# Minibinder substitutions against a bacterial DUF177 domain-containing protein

Target, a bacterial DUF177 domain-containing protein: MRIVLRKVTKTPLDFEVVSNEIAFKGYLEYHSAKLILLKAKISGTLEKSCDICAEDFDLMVNEDIEFFINDGIFEDDDSTLLDVVESLDGNVDIEELLRSEIELIKSDYHSCNNCRALVASAAQAK

Starting minibinder: WNSKFFRFKKMLKFLPVLLKNLKKLSPEQRERVEKMKKNPSSYAKKGVSMRDLRFLARLYVRVQQ

Predicted starting complex, target first:
């Protein structure tokens, strides 16, 4: 799903894509200058190897994301309150955005239920 | 759980792949990637911003298509 950034208005443009048991649902709306606000939720499950025991498990995903998409190179100071993603072709591919956010989630530290229970018990024993 | 350590690890995951695929990047993207390669210790100390991580993650996905 590709969206032309210059056609996004202050009226929210809703989107939803589903890929491999992950749903990416939210909206785009014009903010100011060349900035488009993206506000969405990523929810579902994805397969991940546990970072403690290396066993495969289904990682439950429920992430709220919010950032600007800038139509072109963004050169701003540290006053911008949200992260900014640059688009150099005047478009945004929602499925590509989902894939990149999934890579960020998968790169975090994650453990399966069994290992999480063991860590929690150790923390209480302190 | 989003410590400076885990953000730095993410950068170390994405950055080598981009350095192997510089020709698929625009001149501006390539310059930014090269800057990040040049000063890795500063990122370990200050932490990696989410803006930098999203930049790397988007390019990581794109160069593997």
């Amino acid at each position: 799903m590709r969206i032309v950034l210059r056609k996004v208005t202050k009226t929210p443009l809703d989107f939803e894509v589903v890929s491999n048991e992950i749903a990416f649902k939210g909206y785009l709306e014009y903010h100011s200058a060349k900035l488009i606000l993206l506000k969405a939720k990523i929810s579902g499950t994805l397969e991940k190897s546990c970072d403690i025991c290396a066993e495969d498990f289904d990682l439950m995903v429920n992430e709220d994301i919010e950032f600007f998409i800038n139509d072109g190179i963004f050169e701003d100071d540290d006053s911008t309150l949200l992260d900014v993603v640059e688009s150099l072709d005047g478009n945004v591919d929602i499925e590509e955005l989902l894939r990149s956010e999934i890579e960020l989630i998968k790169s975090d530290y994650h453990s399966c239920n069994n290992c999480r229970a063991l860590v929690a018990s150790a923390a209480q024993a302190k | 759980w989003n410590s400076k350590f885990f953000r730095f690890k993410k950068m170390l995951k994405f950055l080598p792949v981009l350095l192997k695929n510089l020709k698929k990047l625009s001149p501006e993207q390539r310059e930014r990637v090269e800057k990040m390669k040049k000063n890795p210790s500063s990122y370990a100390k200050k932490g990696v911003s989410m803006r930098d991580l999203r930049f790397l993650a988007r390019l990581y996905v794109r160069v593997q298509q």

All structures and binding effects described here were predicted by computation, and none was measured.

Round 1. The binder received Phe14Tyr in its first helix and Val61Gly in its fourth. Phe14 had rested on target Glu103 and Leu104, and Val61 on target Arg99 and Ser100. Here the pair lowered predicted binding, and the starting design remained the incumbent. The variant could not be placed reliably. Glycine removes a side chain and tends to loosen a helix, but the added tyrosine hydroxyl may also have mattered.

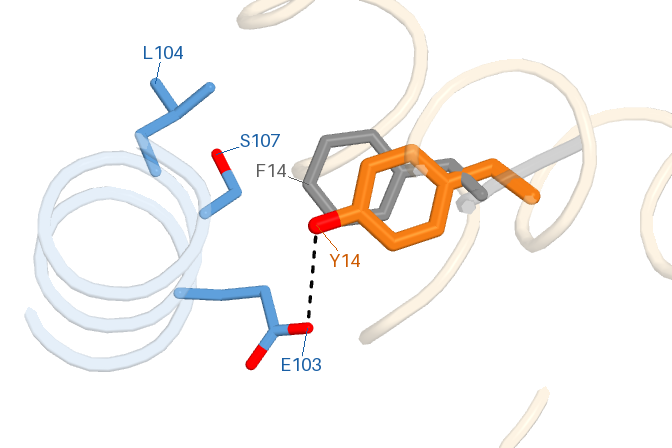
Phe14Tyr beside target Glu103, Leu104 and Ser107, with the old side chain gray, the new one orange and target residues blue. Dashes in these pictures mark polar contacts in a single prediction; the description keeps to bonds found in a majority of the models.

Round 2. Lys10Asn was combined with Arg58Leu. Lys10 had touched target Ser107 and formed a salt bridge with Asp108, while Arg58 had lain against target Val85 and Leu97. For this variant, predicted affinity rose, and it became the incumbent. Asn10 hydrogen-bonded to target Ser107, including its backbone, and Leu58 settled against target Glu96 and Ser100. A short amide and a compact hydrophobic group may suit this surface better than long charged chains, though their effects were not separated.

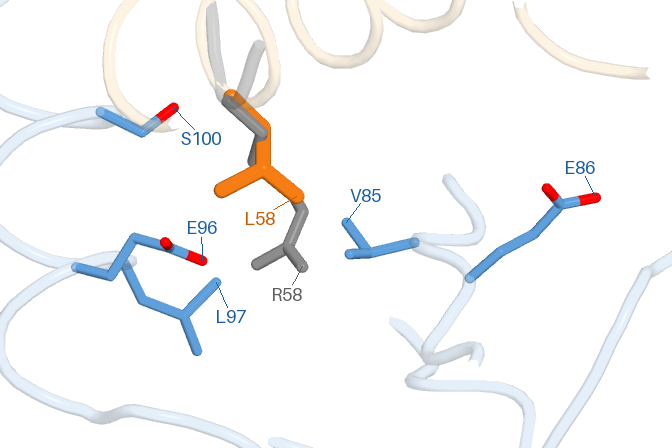
Arg58Leu near target Val85, Glu96, Leu97 and Ser100.

Round 3. Leu58Met replaced the leucine lying against target Glu96 and Ser100. Following the substitution, the modelled complex was less stable, so leucine stayed. Met58 kept those neighbours and also reached target Leu97. The contacts alone do not explain the loss, although ordering a more flexible side chain may have carried a cost.

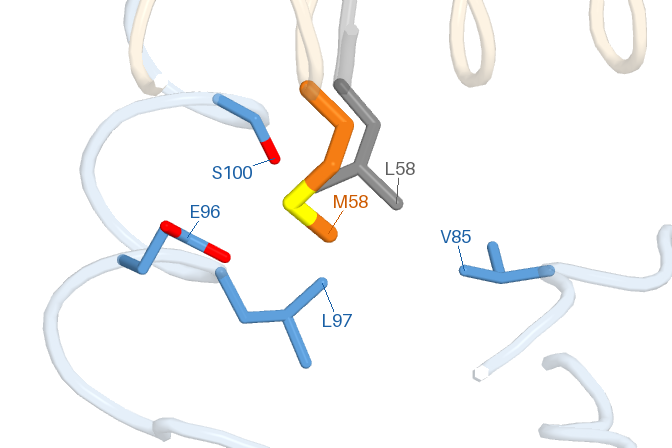
Leu58Met among target Val85, Glu96, Leu97 and Ser100.

Round 4. Phe14Leu was paired with Leu58Met. Phe14 had leaned on target Glu103, and Leu58 on target Glu96 and Ser100. Here the substitutions reduced predicted binding and were dropped. Leu14 made no lasting contact, and binder Lys13 lost its salt bridge to target Glu103. Met58 added target Leu97 and a backbone hydrogen bond to Ser100. Since methionine had already been unfavorable alone, the share due to Leu14 was unclear.

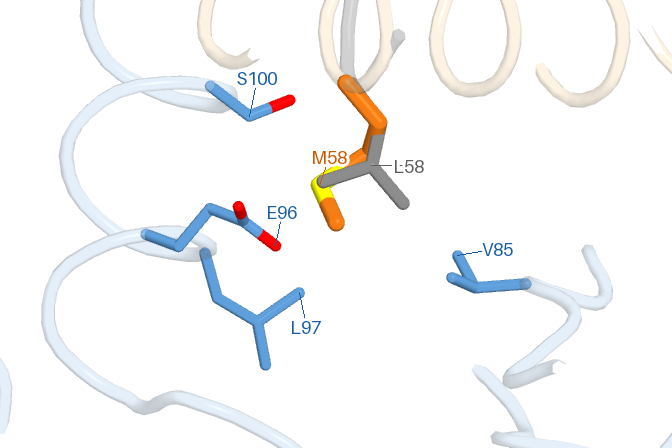
Leu58Met with target Glu96, Leu97 and Ser100 alongside.

Round 5. Val61Gln changed the side chain nestled against target Arg99 and Ser100. Relative to the incumbent, predicted affinity fell sharply, and valine was retained. No dependable bound arrangement emerged. This close approach to the target helix probably suited a small nonpolar group better than a longer, polar one.

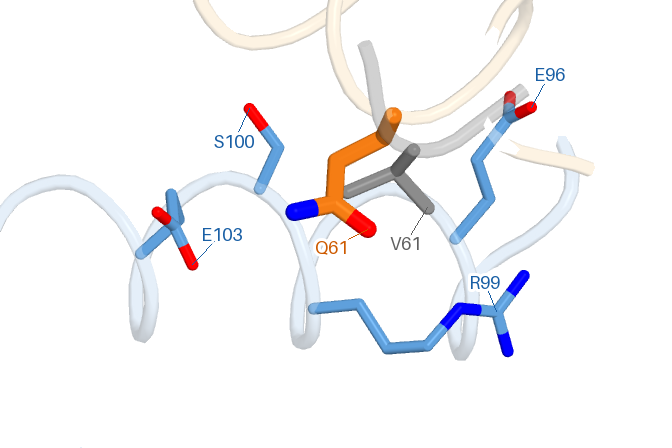
Val61Gln facing target Glu96, Arg99, Ser100 and Glu103.

Round 6. Arg51Met and Arg62Lys altered the fourth helix, where Arg51 had formed a salt bridge with target Asp76, and Arg62 with target Glu96. Following these substitutions, the modelled complex was about equally stable, and the incumbent stood. Met51 lay against target Asp83 and Val84, while Lys62 preserved the bridge to Glu96. The Asp76 pairing thus appeared replaceable.

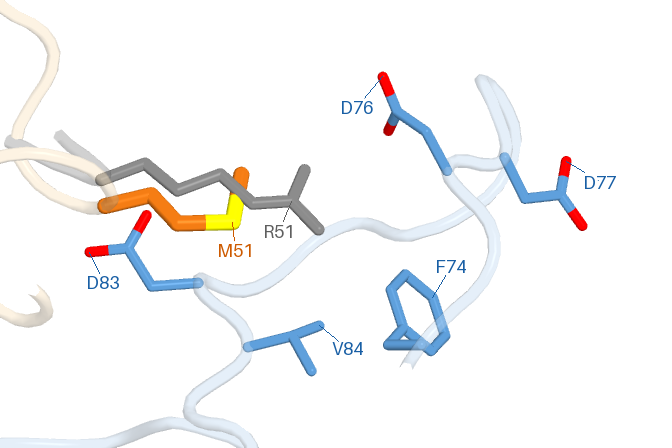
Arg51Met near target Asp76, Asp83 and Val84.

Round 7. Met50His was tried with Arg54Val. Met50 had only grazed target Asp83, whereas Arg54 had stretched across target Phe67, Val85 and Leu104 and formed salt bridges with Asp83 and Glu101. Here the pair greatly lowered predicted binding and was discarded. The binder's position became uncertain. Valine offers neither arginine's reach nor its charge, making it the likelier cause, though it was not tested alone.

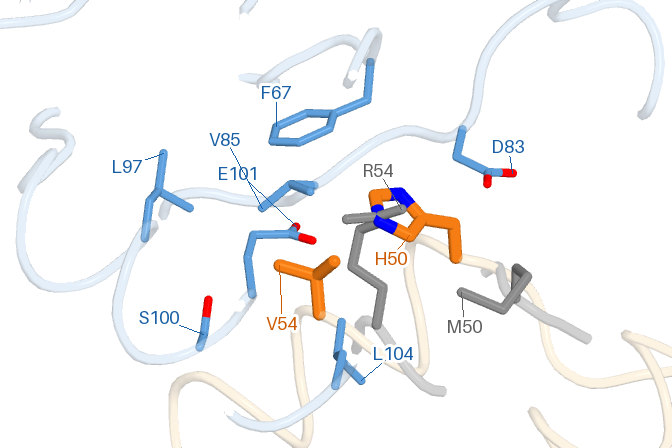
Arg54Val and Met50His near target Phe67, Asp83, Val85, Glu101 and Leu104.

Round 8. Gln29Thr accompanied Arg54Gln. Gln29, in the second helix, had touched target Leu88, and Arg54 had joined hydrophobic packing with salt bridges to target Asp83 and Glu101. For this variant, predicted affinity dropped steeply, and neither substitution was kept. There was no trustworthy pose to inspect. Glutamine retains some length but no charge, which again suggested a need for a cation at 54, although Thr29 may have contributed.

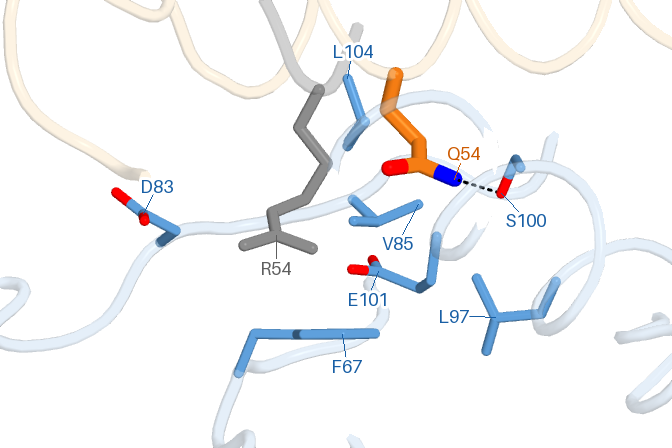
Arg54Gln among target Phe67, Asp83, Val85, Glu101 and Leu104.

Round 9. Arg32Tyr was combined with Arg62Lys. Arg32, in the second helix, had no persistent target contact, and Arg62 had paired with target Glu96. Following the substitutions, the modelled complex was far less stable, leaving the incumbent in place. The docking was unreliable. Lys62 had been tolerated in round 6, so Tyr32 was the stronger suspect, for reasons the contacts did not reveal.

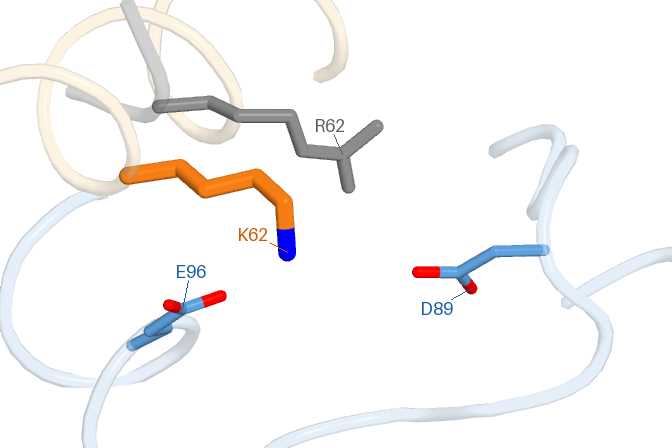
Arg62Lys beside target Asp89 and Glu96.

Round 10. Arg51Tyr and Leu58His replaced the arginine paired with target Asp76 and the leucine against target Glu96 and Ser100. Here predicted binding weakened greatly, and both were rejected. No clear binding mode was found. Rigid rings may have fitted poorly at one or both sites.

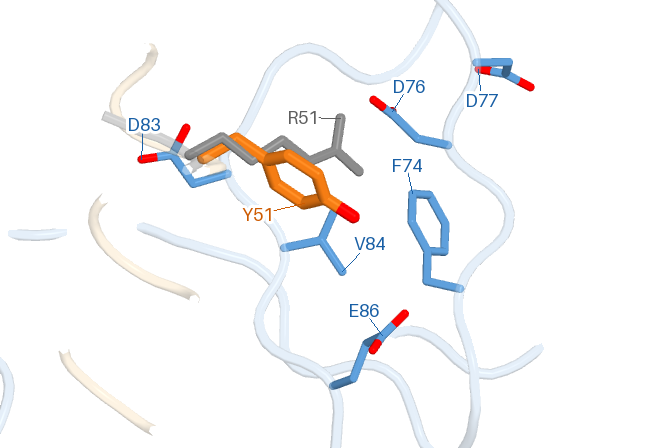
Arg51Tyr near target Phe74, Asp76, Asp83 and Val84.

Round 11. Leu53Tyr came with Val61Met. Leu53 had brushed target Leu104, and Val61 had sat against target Arg99 and Ser100. For this variant, predicted affinity fell far below that of the incumbent, which was retained. Its placement was uncertain. Both side chains grew, so crowding against the target helix was plausible, but could not be assigned to either.

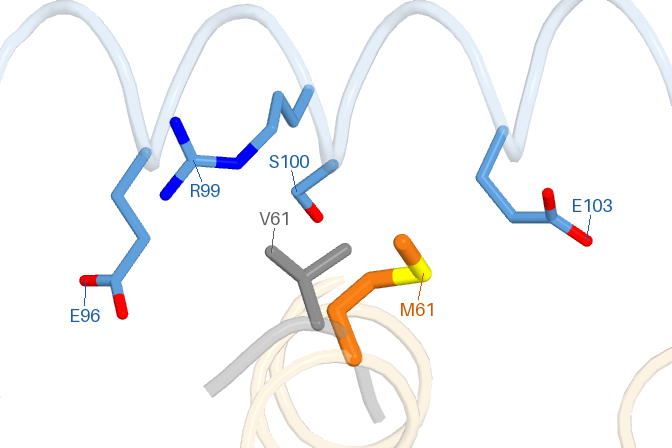
Val61Met facing target Glu96, Arg99, Ser100 and Glu103.

Round 12. Val61His put an imidazole ring where valine had met target Arg99 and Ser100. Following this substitution, the modelled complex was much less stable, and valine again stayed. No reliable pose resulted. As with glutamine, a larger and more polar side chain seemed ill suited to the site.

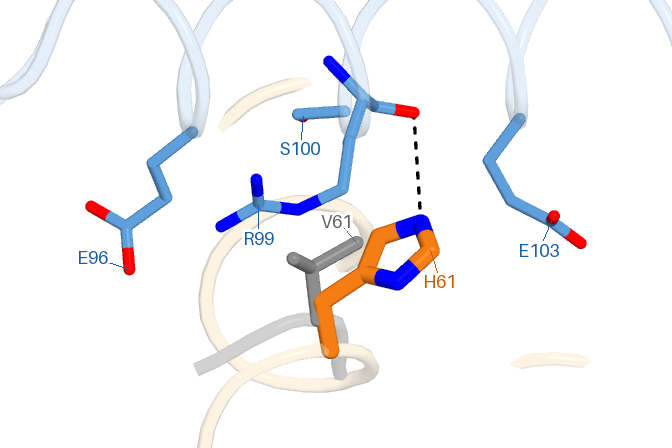
Val61His next to target Arg99 and Ser100.

Round 13. Tyr60Ala was paired with Arg62Lys. Tyr60 had lain against target Glu103, and Arg62 had formed a salt bridge with target Glu96. Here the pair lowered predicted binding and was not kept. Ala60 lost touch with the target, while Lys62 maintained the bridge and binder Leu58 gained contact with target Leu97. Loss of the ring's broad surface was the likelier explanation.

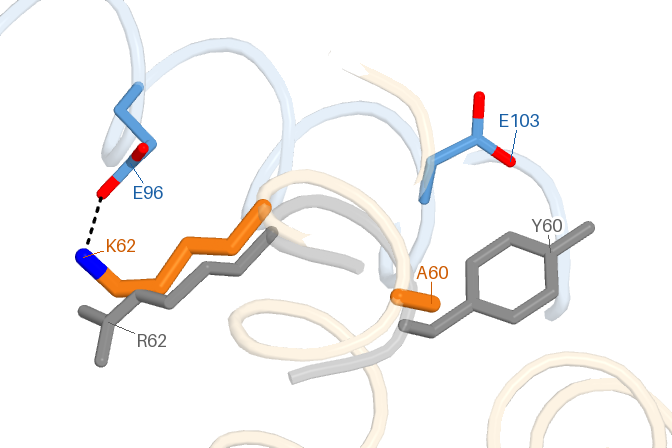
Arg62Lys and Tyr60Ala with target Glu96 and Glu103.

Round 14. Phe14Thr and Val61Asn replaced the side chains resting on target Glu103 and on target Arg99 and Ser100, respectively. For this variant, predicted affinity fell heavily, and the incumbent was unchanged. The model did not settle on a credible complex. Both substitutions traded nonpolar packing for small polar groups, and either could have been responsible.

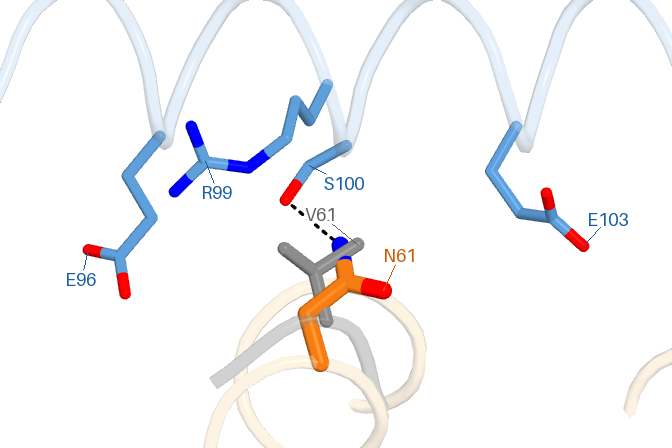
Val61Asn near target Glu96, Arg99, Ser100 and Glu103.

Round 15. Arg7Phe and Pro16Lys changed first-helix residues that had no regular contact with the target. Following the substitutions, the modelled complex was more stable, and the variant became the incumbent. Phe7 lay against target Ser107 and Asp108, while Lys16 stayed clear of the interface. Binder Ser3 gained a hydrogen bond to target Asp108, and binder Phe6 and Met50 reached target Asp51 and Leu104, respectively. Binder Asn10 kept only its bond to the target Ser107 backbone. The new ring, a more regular helix without proline, or both may have helped.

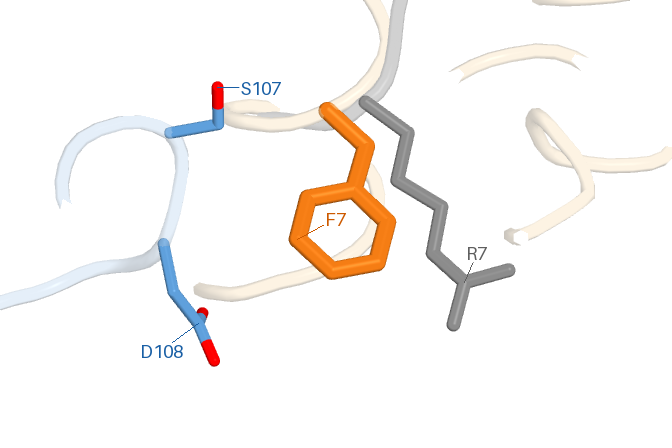
Arg7Phe beside target Ser107 and Asp108.

Round 16. Asn2Val was tried with Asn10Glu. Asn2 had touched target Tyr109, and Asn10 had hydrogen-bonded to the backbone of target Ser107. Here the pair reduced predicted binding, so both asparagines remained. Val2 still touched Tyr109. Glu10 stayed against Ser107 but lost the hydrogen bond and brought a negative charge near target Glu103, which probably accounted for the decline.

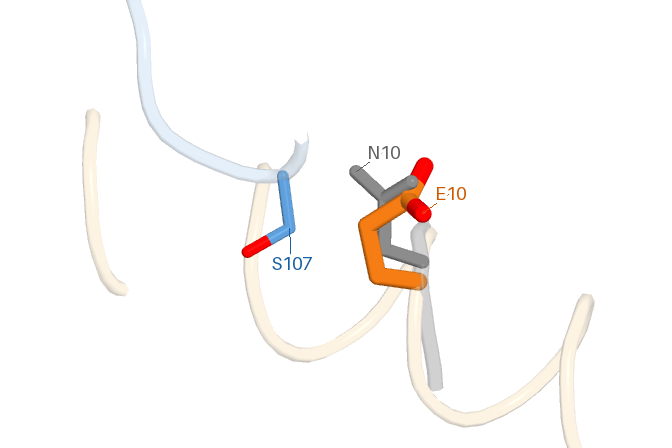
Asn10Glu next to target Ser107.

Round 17. Arg51Asn shortened a side chain that had formed a salt bridge with target Asp76 and a hydrogen bond to the backbone of target Leu82. For this variant, predicted affinity rose, making it the incumbent. Asn51 rested on target Asp83 and hydrogen-bonded to the backbone of Val84. Methionine had reached the same residues without that bond, so a short amide meeting the edge of the target strand may explain the gain.

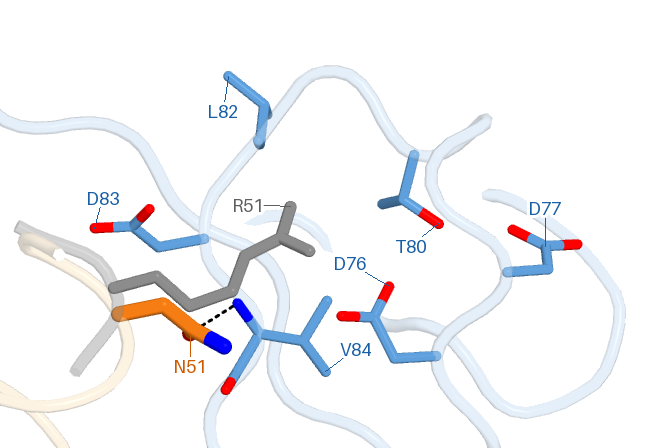
Arg51Asn among target Asp76, Leu82, Asp83 and Val84.

Round 18. Trp1Leu was combined with Lys37Ser. The N-terminal Trp1 had only skimmed target Tyr109, and Lys37, in the second helix, had no consistent target contact. Following the substitutions, the modelled complex was more stable, and both passed into the incumbent. Leu1 sat against Tyr109, while Ser37 remained out of contact. The smaller leucine may have fitted the tyrosine ring better, though an indirect effect of Ser37 was not excluded.

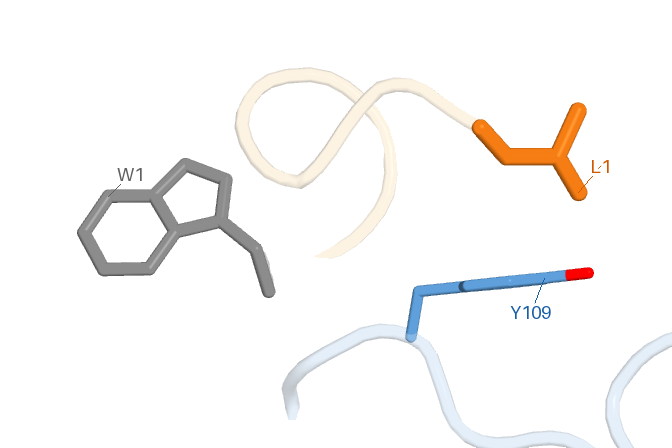
Trp1Leu beside target Tyr109, with the old binder superimposed on the new pose.

Round 19. Val17Ile, in the first helix, and Leu25Phe, in the following loop, enlarged residues without sustained target contacts. Here the pair lowered predicted binding and was dropped. Neither new residue engaged the target, but binder Leu53 lost contact with target Leu104. The extra bulk may have shifted the binder's own helices.

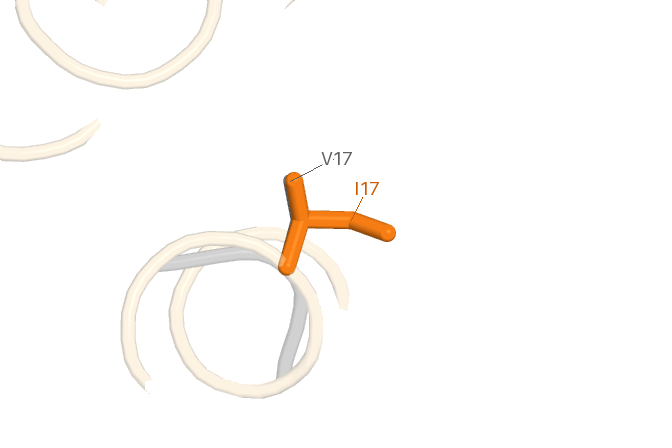
Val17Ile, with no target residue close enough to be drawn.

The best design overall came from round 18 and carried Trp1Leu, Arg7Phe, Lys10Asn, Pro16Lys, Lys37Ser, Arg51Asn and Arg58Leu. It had a confidently modelled interface and was predicted to bind far better than the starting design.

Final minibinder: LNSKFFFFKNMLKFLKVLLKNLKKLSPEQRERVEKMSKNPSSYAKKGVSMNDLRFLALLYVRVQQ

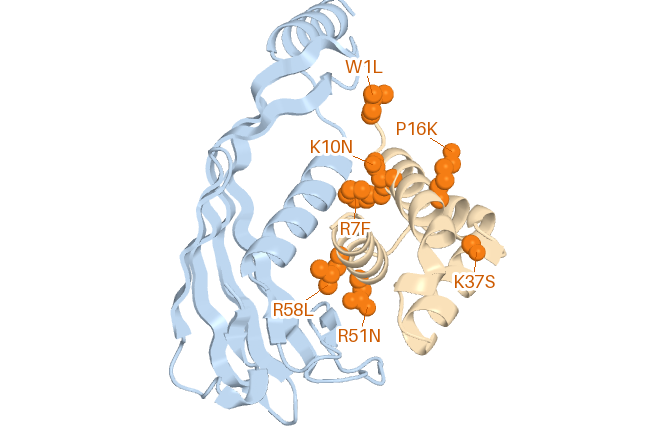
The whole final complex, with the target pale blue, the binder pale orange and side chains that differ from the start as orange spheres.

The predictions favored a fourth helix fitted closely against the target's Glu96 to Leu104 stretch and neighbouring strand. On the binder, this meant a short hydrogen-bonding amide at 51 for the target Val84 backbone, leucine at 58, a ring at 60 and small, nonpolar valine at 61. Arg54 appeared central, covering hydrophobic target residues while pairing with Asp83 and Glu101. At 62, either arginine or lysine could pair with target Glu96.

At the binder's N-terminal end, the favored design placed hydrophobic Leu1, Phe6 and Phe7 over target Ser107 to Tyr109, Asn10 at the Ser107 backbone, and Lys13 and Phe14 against target Glu103. Many of these preferences rested on paired substitutions. The clearest things to avoid were larger polar residues at 61 and methionine at 58. With less certainty, the predictions also disfavored removing the charge at 54, replacing Phe14 or Tyr60, placing an acid at 10, and introducing bulky rings at 25, 32, 51, 53 or 58.